# Minibinder design review: Fe2+ transport system protein A

The target was Fe2+ transport system protein A from Hydrogenophilus thermoluteolus.

Target sequence: MIAVTQTHRSVEPSVEQTTQPLWQLAQGASAILAAIEGSDAERLRLLHLGFLPGRRVRMAHHRANHCVVQVGCSRYALAKAVADRIQVVILAGGNEERQ

Starting binder: QAIFHIVFELDPEEFKKGEYIINVNLESSADGFEADDYTVKIIIYRNGEIYRKTIDDVDFSGQSDFDEIKKKVIKIVRKVVKELQ

Here is the predicted structure of the unmutated complex.
């Protein structure tokens, strides 16, 4: 009897879709809301404000300690810590908002 | 209806309440920080309970800096927390 044990350490999964914190979205760029990190209470609060996965978000203004983003018809000034907990997906051409 | 929000998550250690989570959202119909007045919505989670307070028409004229607005918000929240004592 031969036991071929490939104790394969977790094979690094293929990256399906790269997410990044909303804070890192360049001014003028758009992305798709993916997830919200944090406690259930913090996530639910942001969901109720309109930060729903699948919606488009645009970085309107980027400042040292906060940013202003647009989702739907509303604009949100977010502290850096809040924007760091919101994950977005950059689509092909997502950072190229113009043309 | 377009709404401008300012979203804060306040450090519970500033309020010496330990296990509290204090969330504040300011809302106005302006395009940004130029609003004179905001509606201040406060949610405090304490010991599994939720306390909500909404204060309409709070004067923020002259405060167009995010940090100055936050400073005034902290003062408002401190008064609300004292009311819960």
């Amino acid at each position: 009897m031969i036991a071929v044990t490939q104790t394969h350490r977790s094979v690094e999964p293929s990256v399906e879709q790269t997410t990044q914190p909303l804070w890192q979205l360049a001014q003028g760029a758009s992305a798709i809301l993916a997830a919200i990190e944090g406690s259930d209470a913090e996530r639910l609060r942001l969901l109720h404000l309109g930060f729903l996965p699948g919606r488009r978000v645009r970085m309107a203004h980027h400042r040292a300690n906060h940013c202003v983003v647009q989702v739907g018809c509303s604009r949100y000034a977010l502290a850096k810590a809040v924007a760091d907990r919101i994950q977005v997906v950059i689509l092909a051409g997502g950072n190229e908002e113009r043309q | 209806q377009a709404i401008f929000h300012i979203v804060f998550e306040l450090d519970p250690e500033e309020f010496k309440k330990g296990e509290y989570i204090i969330n504040v959202n300011l809302e106005s119909s302006a395009d940004g920080f130029e609003a004179d007045d905001y509606t201040v919505k406060i949610i405090i989670y304490r010991n599994g309970e939720i306390y909500r307070k909404t204060i309409d028409d709070v004067d923020f004229s002259g405060q167009s800096d995010f940090d100055e607005i936050k400073k005034k918000v902290i003062k408002i929240v401190r008064k609300v927390v004292k009311e819960l004592q």

All structures and binding effects described here were computed, and none was measured.

## The binder's first strand, helix and loop

The first design put tyrosine in place of Phe8, a first-strand residue whose backbone hydrogen-bonded to target Arg45. Against the starting binder, the swap was predicted to be better, and this design became the incumbent. Tyr8 kept the same bond, while binder Val7 gained contacts with target Ala79 and Val82. The hydroxyl had no evident partner, so the benefit may have been indirect.

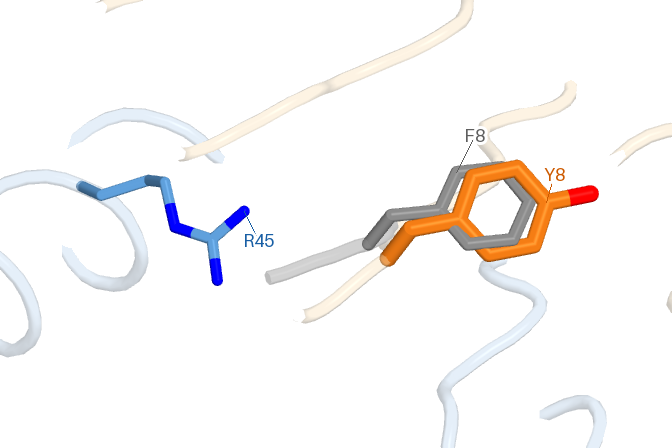
Tyrosine (orange) in place of Phe8 (gray), with target Arg45 (blue). Throughout, dashed lines are the polar contacts of just the one model drawn; only those that persist from model to model count as bonds in the text.

Next came arginine in place of Phe66, a helix residue that lay against target His66, Ala77, Leu78 and Ala79. This binder was predicted to bind far more weakly than the incumbent. Arg66 made no lasting contact and the binder sat differently, suggesting that a flexible, charged chain could not replace a ring on this largely nonpolar patch.

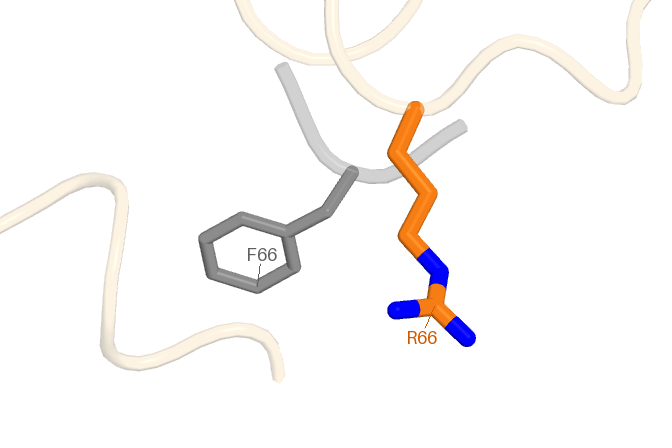
Arginine in place of Phe66, with the old binder overlaid on the new pose.

Tyrosine in place of Phe4 altered a first-strand ring that rested on target Arg75. The variant probably bound about as strongly, by prediction, and was not kept. Tyr4 still lay against the arginine, so the ring apparently did the same job with or without a hydroxyl.

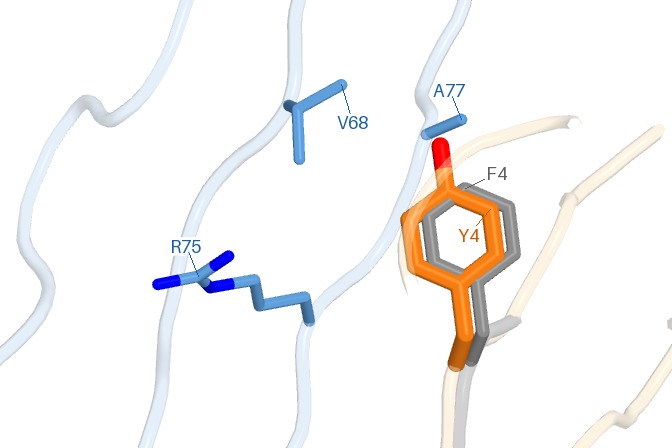
Tyrosine in place of Phe4, with target Val68, Arg75 and Ala77.

Histidine in place of Phe33 changed a loop residue that touched target Ala77. Relative to the incumbent, the computed result was far worse. His33 found no stable contact, and binder Tyr8 lost its bond to target Arg45. The smaller, more polar ring probably suited this nonpolar spot poorly.

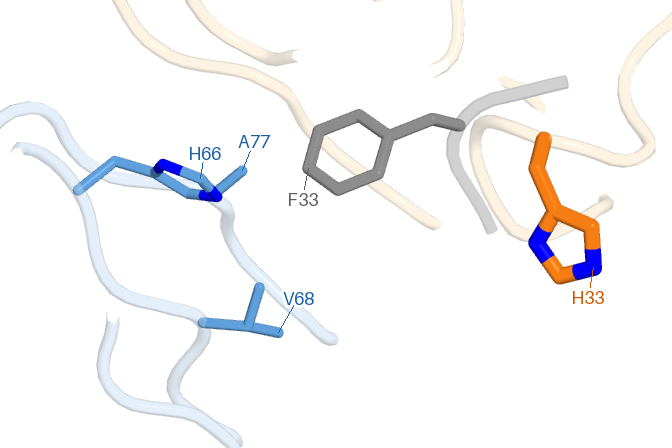
Histidine in place of Phe33, with target His66, Val68 and Ala77.

Another design carried glutamine in place of Phe4, the ring on target Arg75. It was predicted to bind much more weakly than the incumbent, and no reliable bound arrangement emerged. Since tyrosine had been tolerated, the position likely needed a flat aromatic surface against the arginine.

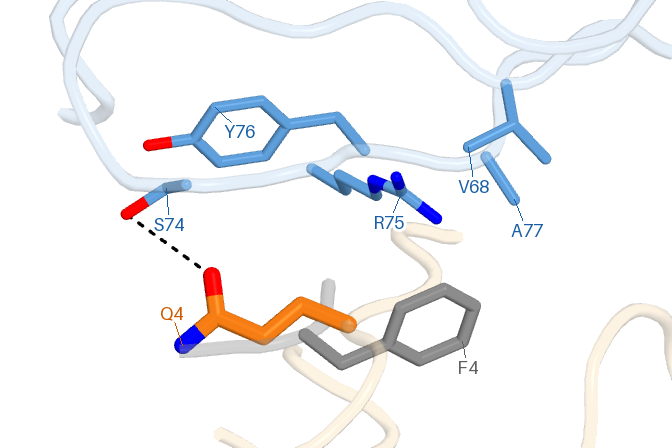
Glutamine in place of Phe4, with target Val68 and Ser74 through Ala77.

## Along the binder's first and second strands

Glutamine in place of Asn25 lengthened a second-strand residue that hydrogen-bonded to target Arg45 and touched target Leu49. The variant was expected to bind far less strongly. Gln25 kept the leucine contact but lost the bond, perhaps because the extra methylene carried its amide out of position.

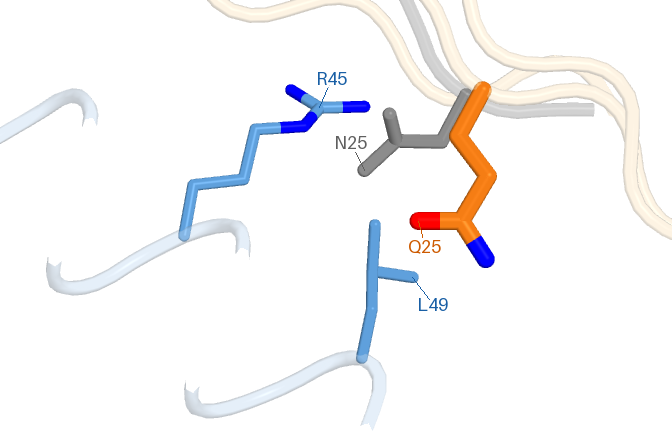
Glutamine in place of Asn25, with target Arg45 and Leu49.

Threonine in place of Tyr8 revisited the residue whose backbone bonded to target Arg45. Compared with the incumbent, it was predicted to be equivalent, and tyrosine stayed. Thr8 preserved the bond, so a ring seemed unnecessary here.

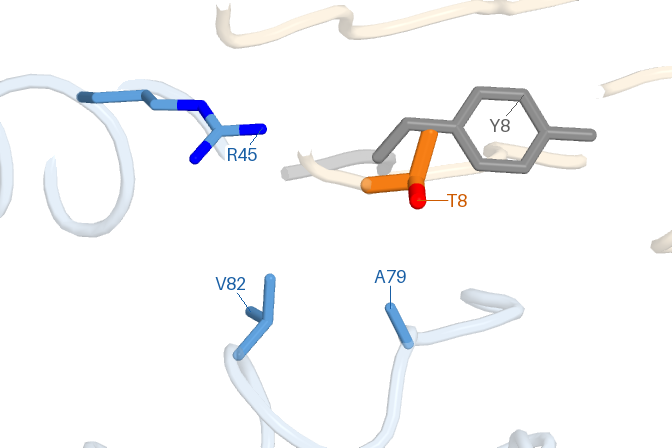
Threonine in place of Tyr8, with target Arg45, Ala79 and Val82.

Tyrosine in place of His5 changed a first-strand residue that touched target Tyr76 and paired, backbone to backbone, with target Arg75 and Ala77. This binder was modelled as binding about as strongly as the incumbent and was not carried forward. Tyr5 kept those contacts and also reached target Leu49 and Ser74. The unchanged backbone pairing may have mattered more than the extra packing.

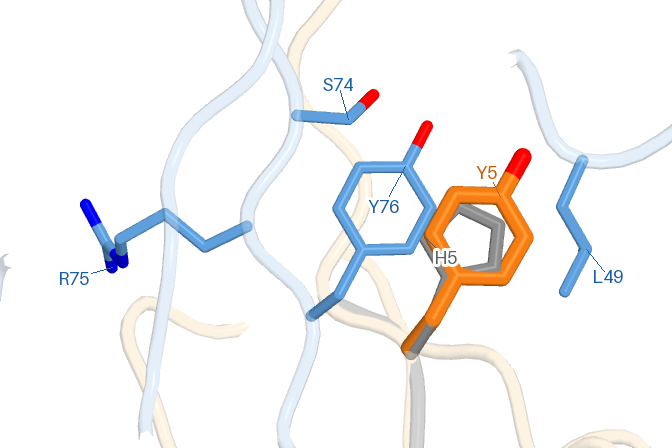
Tyrosine in place of His5, with target Leu49, Ser74, Arg75 and Tyr76.

Farther along that strand came proline in place of Glu9, which formed a salt bridge with target Arg85. The variant probably bound far less strongly, according to the prediction, and could not be placed on the target with confidence. Proline removes the charge and constrains the backbone, and either could have been responsible.

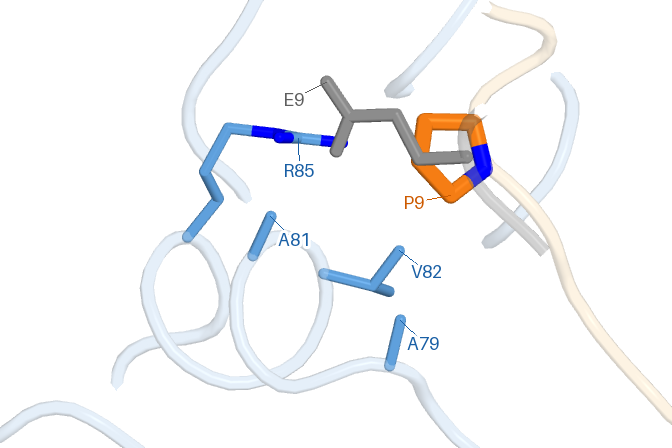
Proline in place of Glu9, with target Ala79, Ala81, Val82 and Arg85.

Lysine in place of Ile3 altered an early first-strand residue whose backbone paired with that of target Arg75. Against the incumbent, the predicted result was better, and this design, carrying Lys3 and Tyr8, took over. Lys3 kept the pairing and added a backbone hydrogen bond to target Ser74. Binder Ala2 now touched target Cys73 and binder Glu9 bridged to target Arg45, although binder Asp31 lost its salt bridge to target Arg75. The lysine formed no salt bridge itself, so the gain may have come from a subtle reseating of the strand.

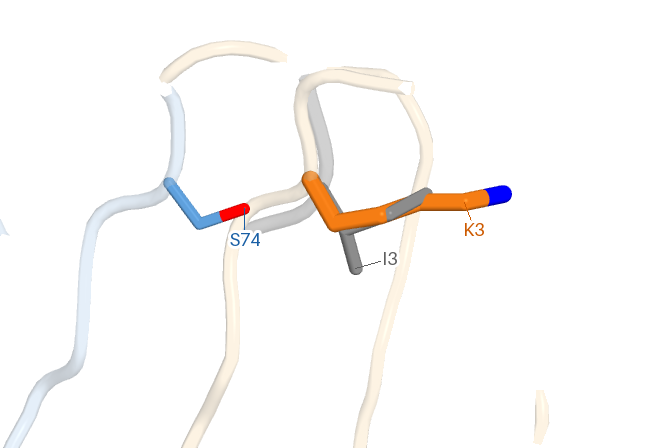
Lysine in place of Ile3, with target Ser74.

## Around the target's His66 and Arg45

Glutamine in place of Phe66 replaced the helix ring covering target His66 and Ala77 through Ala79. This binder was predicted to bind far more weakly than the incumbent. Gln66 touched and hydrogen-bonded to target His66 but left the other residues uncovered. As with arginine, lost nonpolar packing was the likely cost.

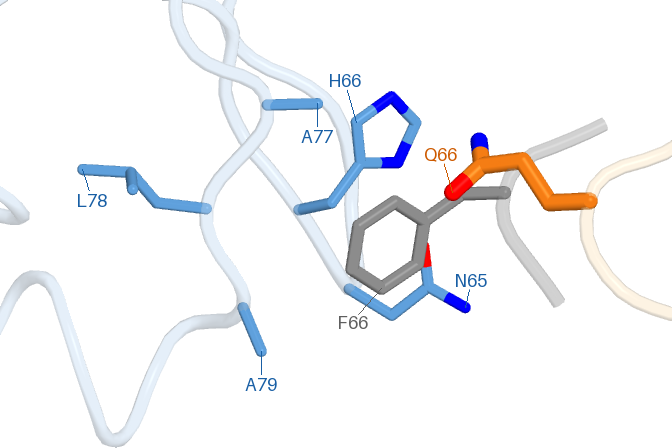
Glutamine in place of Phe66, with target Asn65, His66, Ala77, Leu78 and Ala79.

Glutamine in place of Asn25 came up again on the new incumbent, where the asparagine still bonded to target Arg45 and touched target Leu49. The variant was expected to bind less strongly. Once more only the leucine contact survived, supporting the idea that the bond needed the shorter amide.

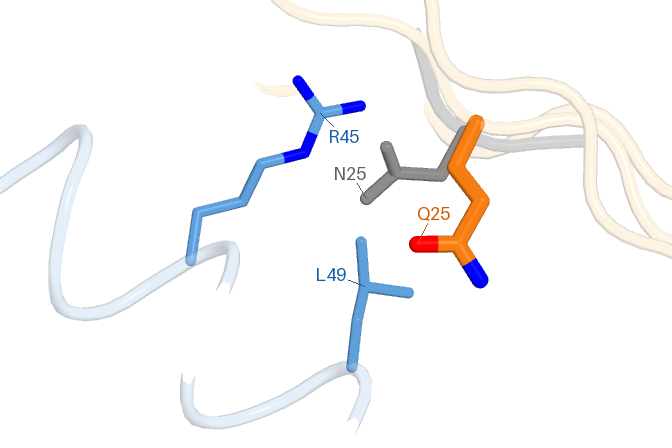
Glutamine in place of Asn25, beside target Arg45 and Leu49.

Lysine in place of Phe33 changed the loop ring, which by now contacted target His66, Val68 and Ala77. Set against the incumbent, the swap was computed to be far worse. Lys33 held none of these contacts, and binder Glu9 lost its bridge to target Arg45. A charged chain presumably could not fill the space as the ring had.

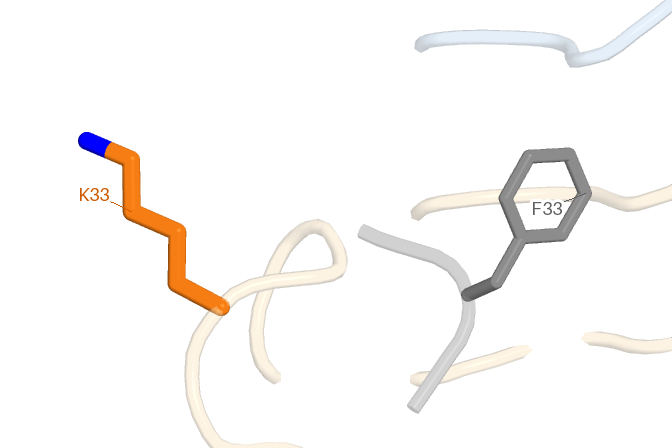
Lysine in place of Phe33, with the old binder superimposed on the new pose.

Valine in place of Glu9 replaced a residue that bridged to target Arg45 and Arg85, touched target Val82 and sat near the like charge of target Glu42. Predicted binding was much weaker than the incumbent's. Val9 touched target Glu42 and Val82, but the bridges were gone, as were the bonds from binder Tyr8, Val24 and Asn25 to target Arg45. The carboxylate's attractions apparently outweighed any repulsion.

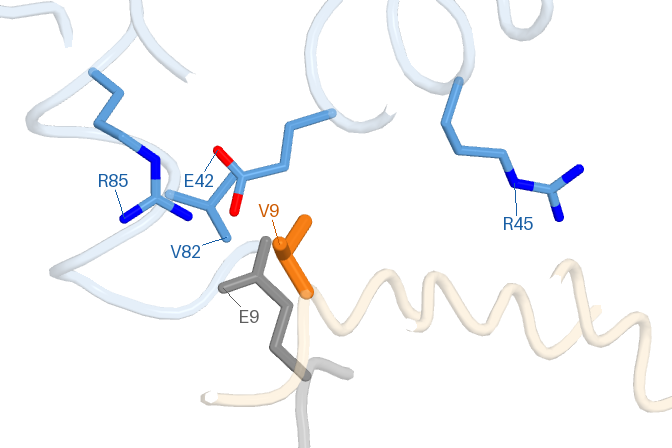
Valine in place of Glu9, with target Glu42, Arg45, Val82 and Arg85.

Lysine in place of Tyr8 followed, at the backbone link to target Arg45. The variant probably bound far less strongly, by prediction, and gave no dependable pose. A positive charge near that arginine may have been unfavorable, given that neutral threonine had been tolerated.

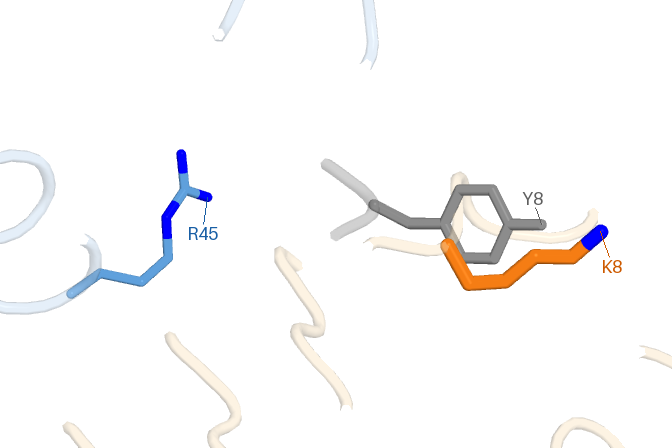
Lysine in place of Tyr8, with target Arg45.

## Around the target's Ala77 and Cys73

Serine in place of Ile6 changed a first-strand side chain that pressed on target Ala77. Relative to the incumbent, the predicted outcome was far worse. Ser6 had no persistent contact and the binder shifted, losing contacts at both ends of the strand. Isoleucine's nonpolar bulk probably helped seat it.

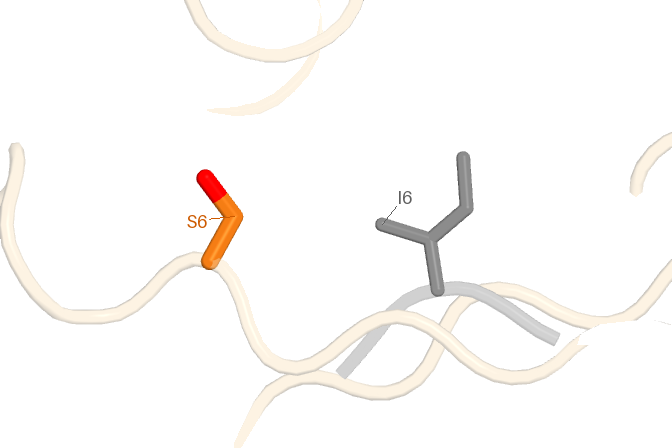
Serine in place of Ile6, with the old binder overlaid on the new pose.

Tyrosine in place of Phe33 added a hydroxyl to the ring lying against target His66, Val68 and Ala77. This binder was predicted to bind far more weakly than the incumbent. Tyr33 hydrogen-bonded to target His66 but lost the packing, suggesting that the site could not accommodate even a polar tip.

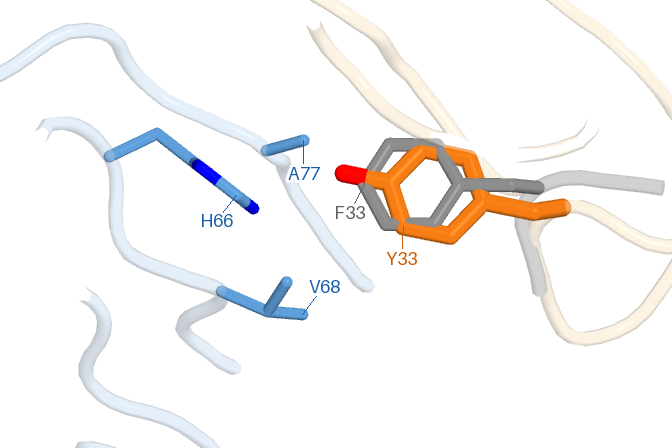
Tyrosine in place of Phe33, with target His66, Val68 and Ala77.

Tryptophan in place of Ala2 enlarged a loop residue that touched target Cys73. The variant was expected to bind less strongly. Trp2 still reached only that cysteine, and binder Lys3 lost its bond to target Ser74, possibly because the bulky ring disturbed the start of the strand.

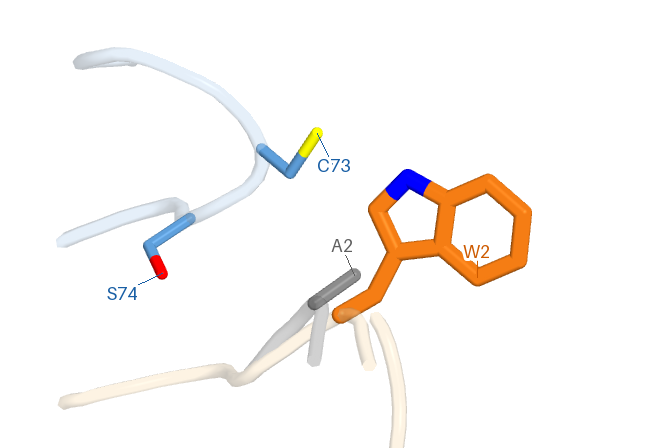
Tryptophan in place of Ala2, with target Cys73 and Ser74.

## The whole interface

The best design combined lysine in place of Ile3 with tyrosine in place of Phe8, and was predicted to bind far more strongly than the starting binder.

Final binder: QAKFHIVYELDPEEFKKGEYIINVNLESSADGFEADDYTVKIIIYRNGEIYRKTIDDVDFSGQSDFDEIKKKVIKIVRKVVKELQ

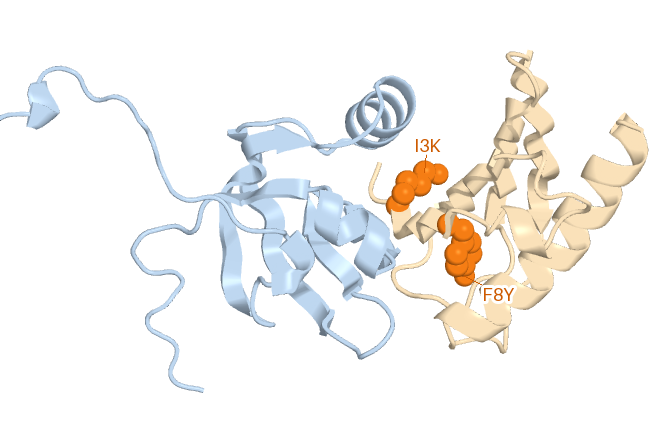
The final complex, with the target pale blue, the binder pale orange, and binder Lys3 and Tyr8 as orange spheres.

The predictions favored a binder strand paired through the backbone of positions 3, 5 and 7 with target Arg75 and Ala77. They preferred lysine to isoleucine at binder position 3, an aromatic ring at 4 and nonpolar bulk at 6, while 5 accepted histidine or tyrosine. On the patch around target His66 and Ala77, phenylalanine at binder positions 33 and 66 beat every alternative tried.

Near target Arg45 and Arg85, the predictions favored glutamate at binder position 9, asparagine at 25, and tyrosine or threonine at 8. They argued against lysine at 8, proline or valine at 9, a longer amide at 25 and tryptophan at 2, and against trading the packing of binder Phe33 or Phe66 for a hydrogen bond.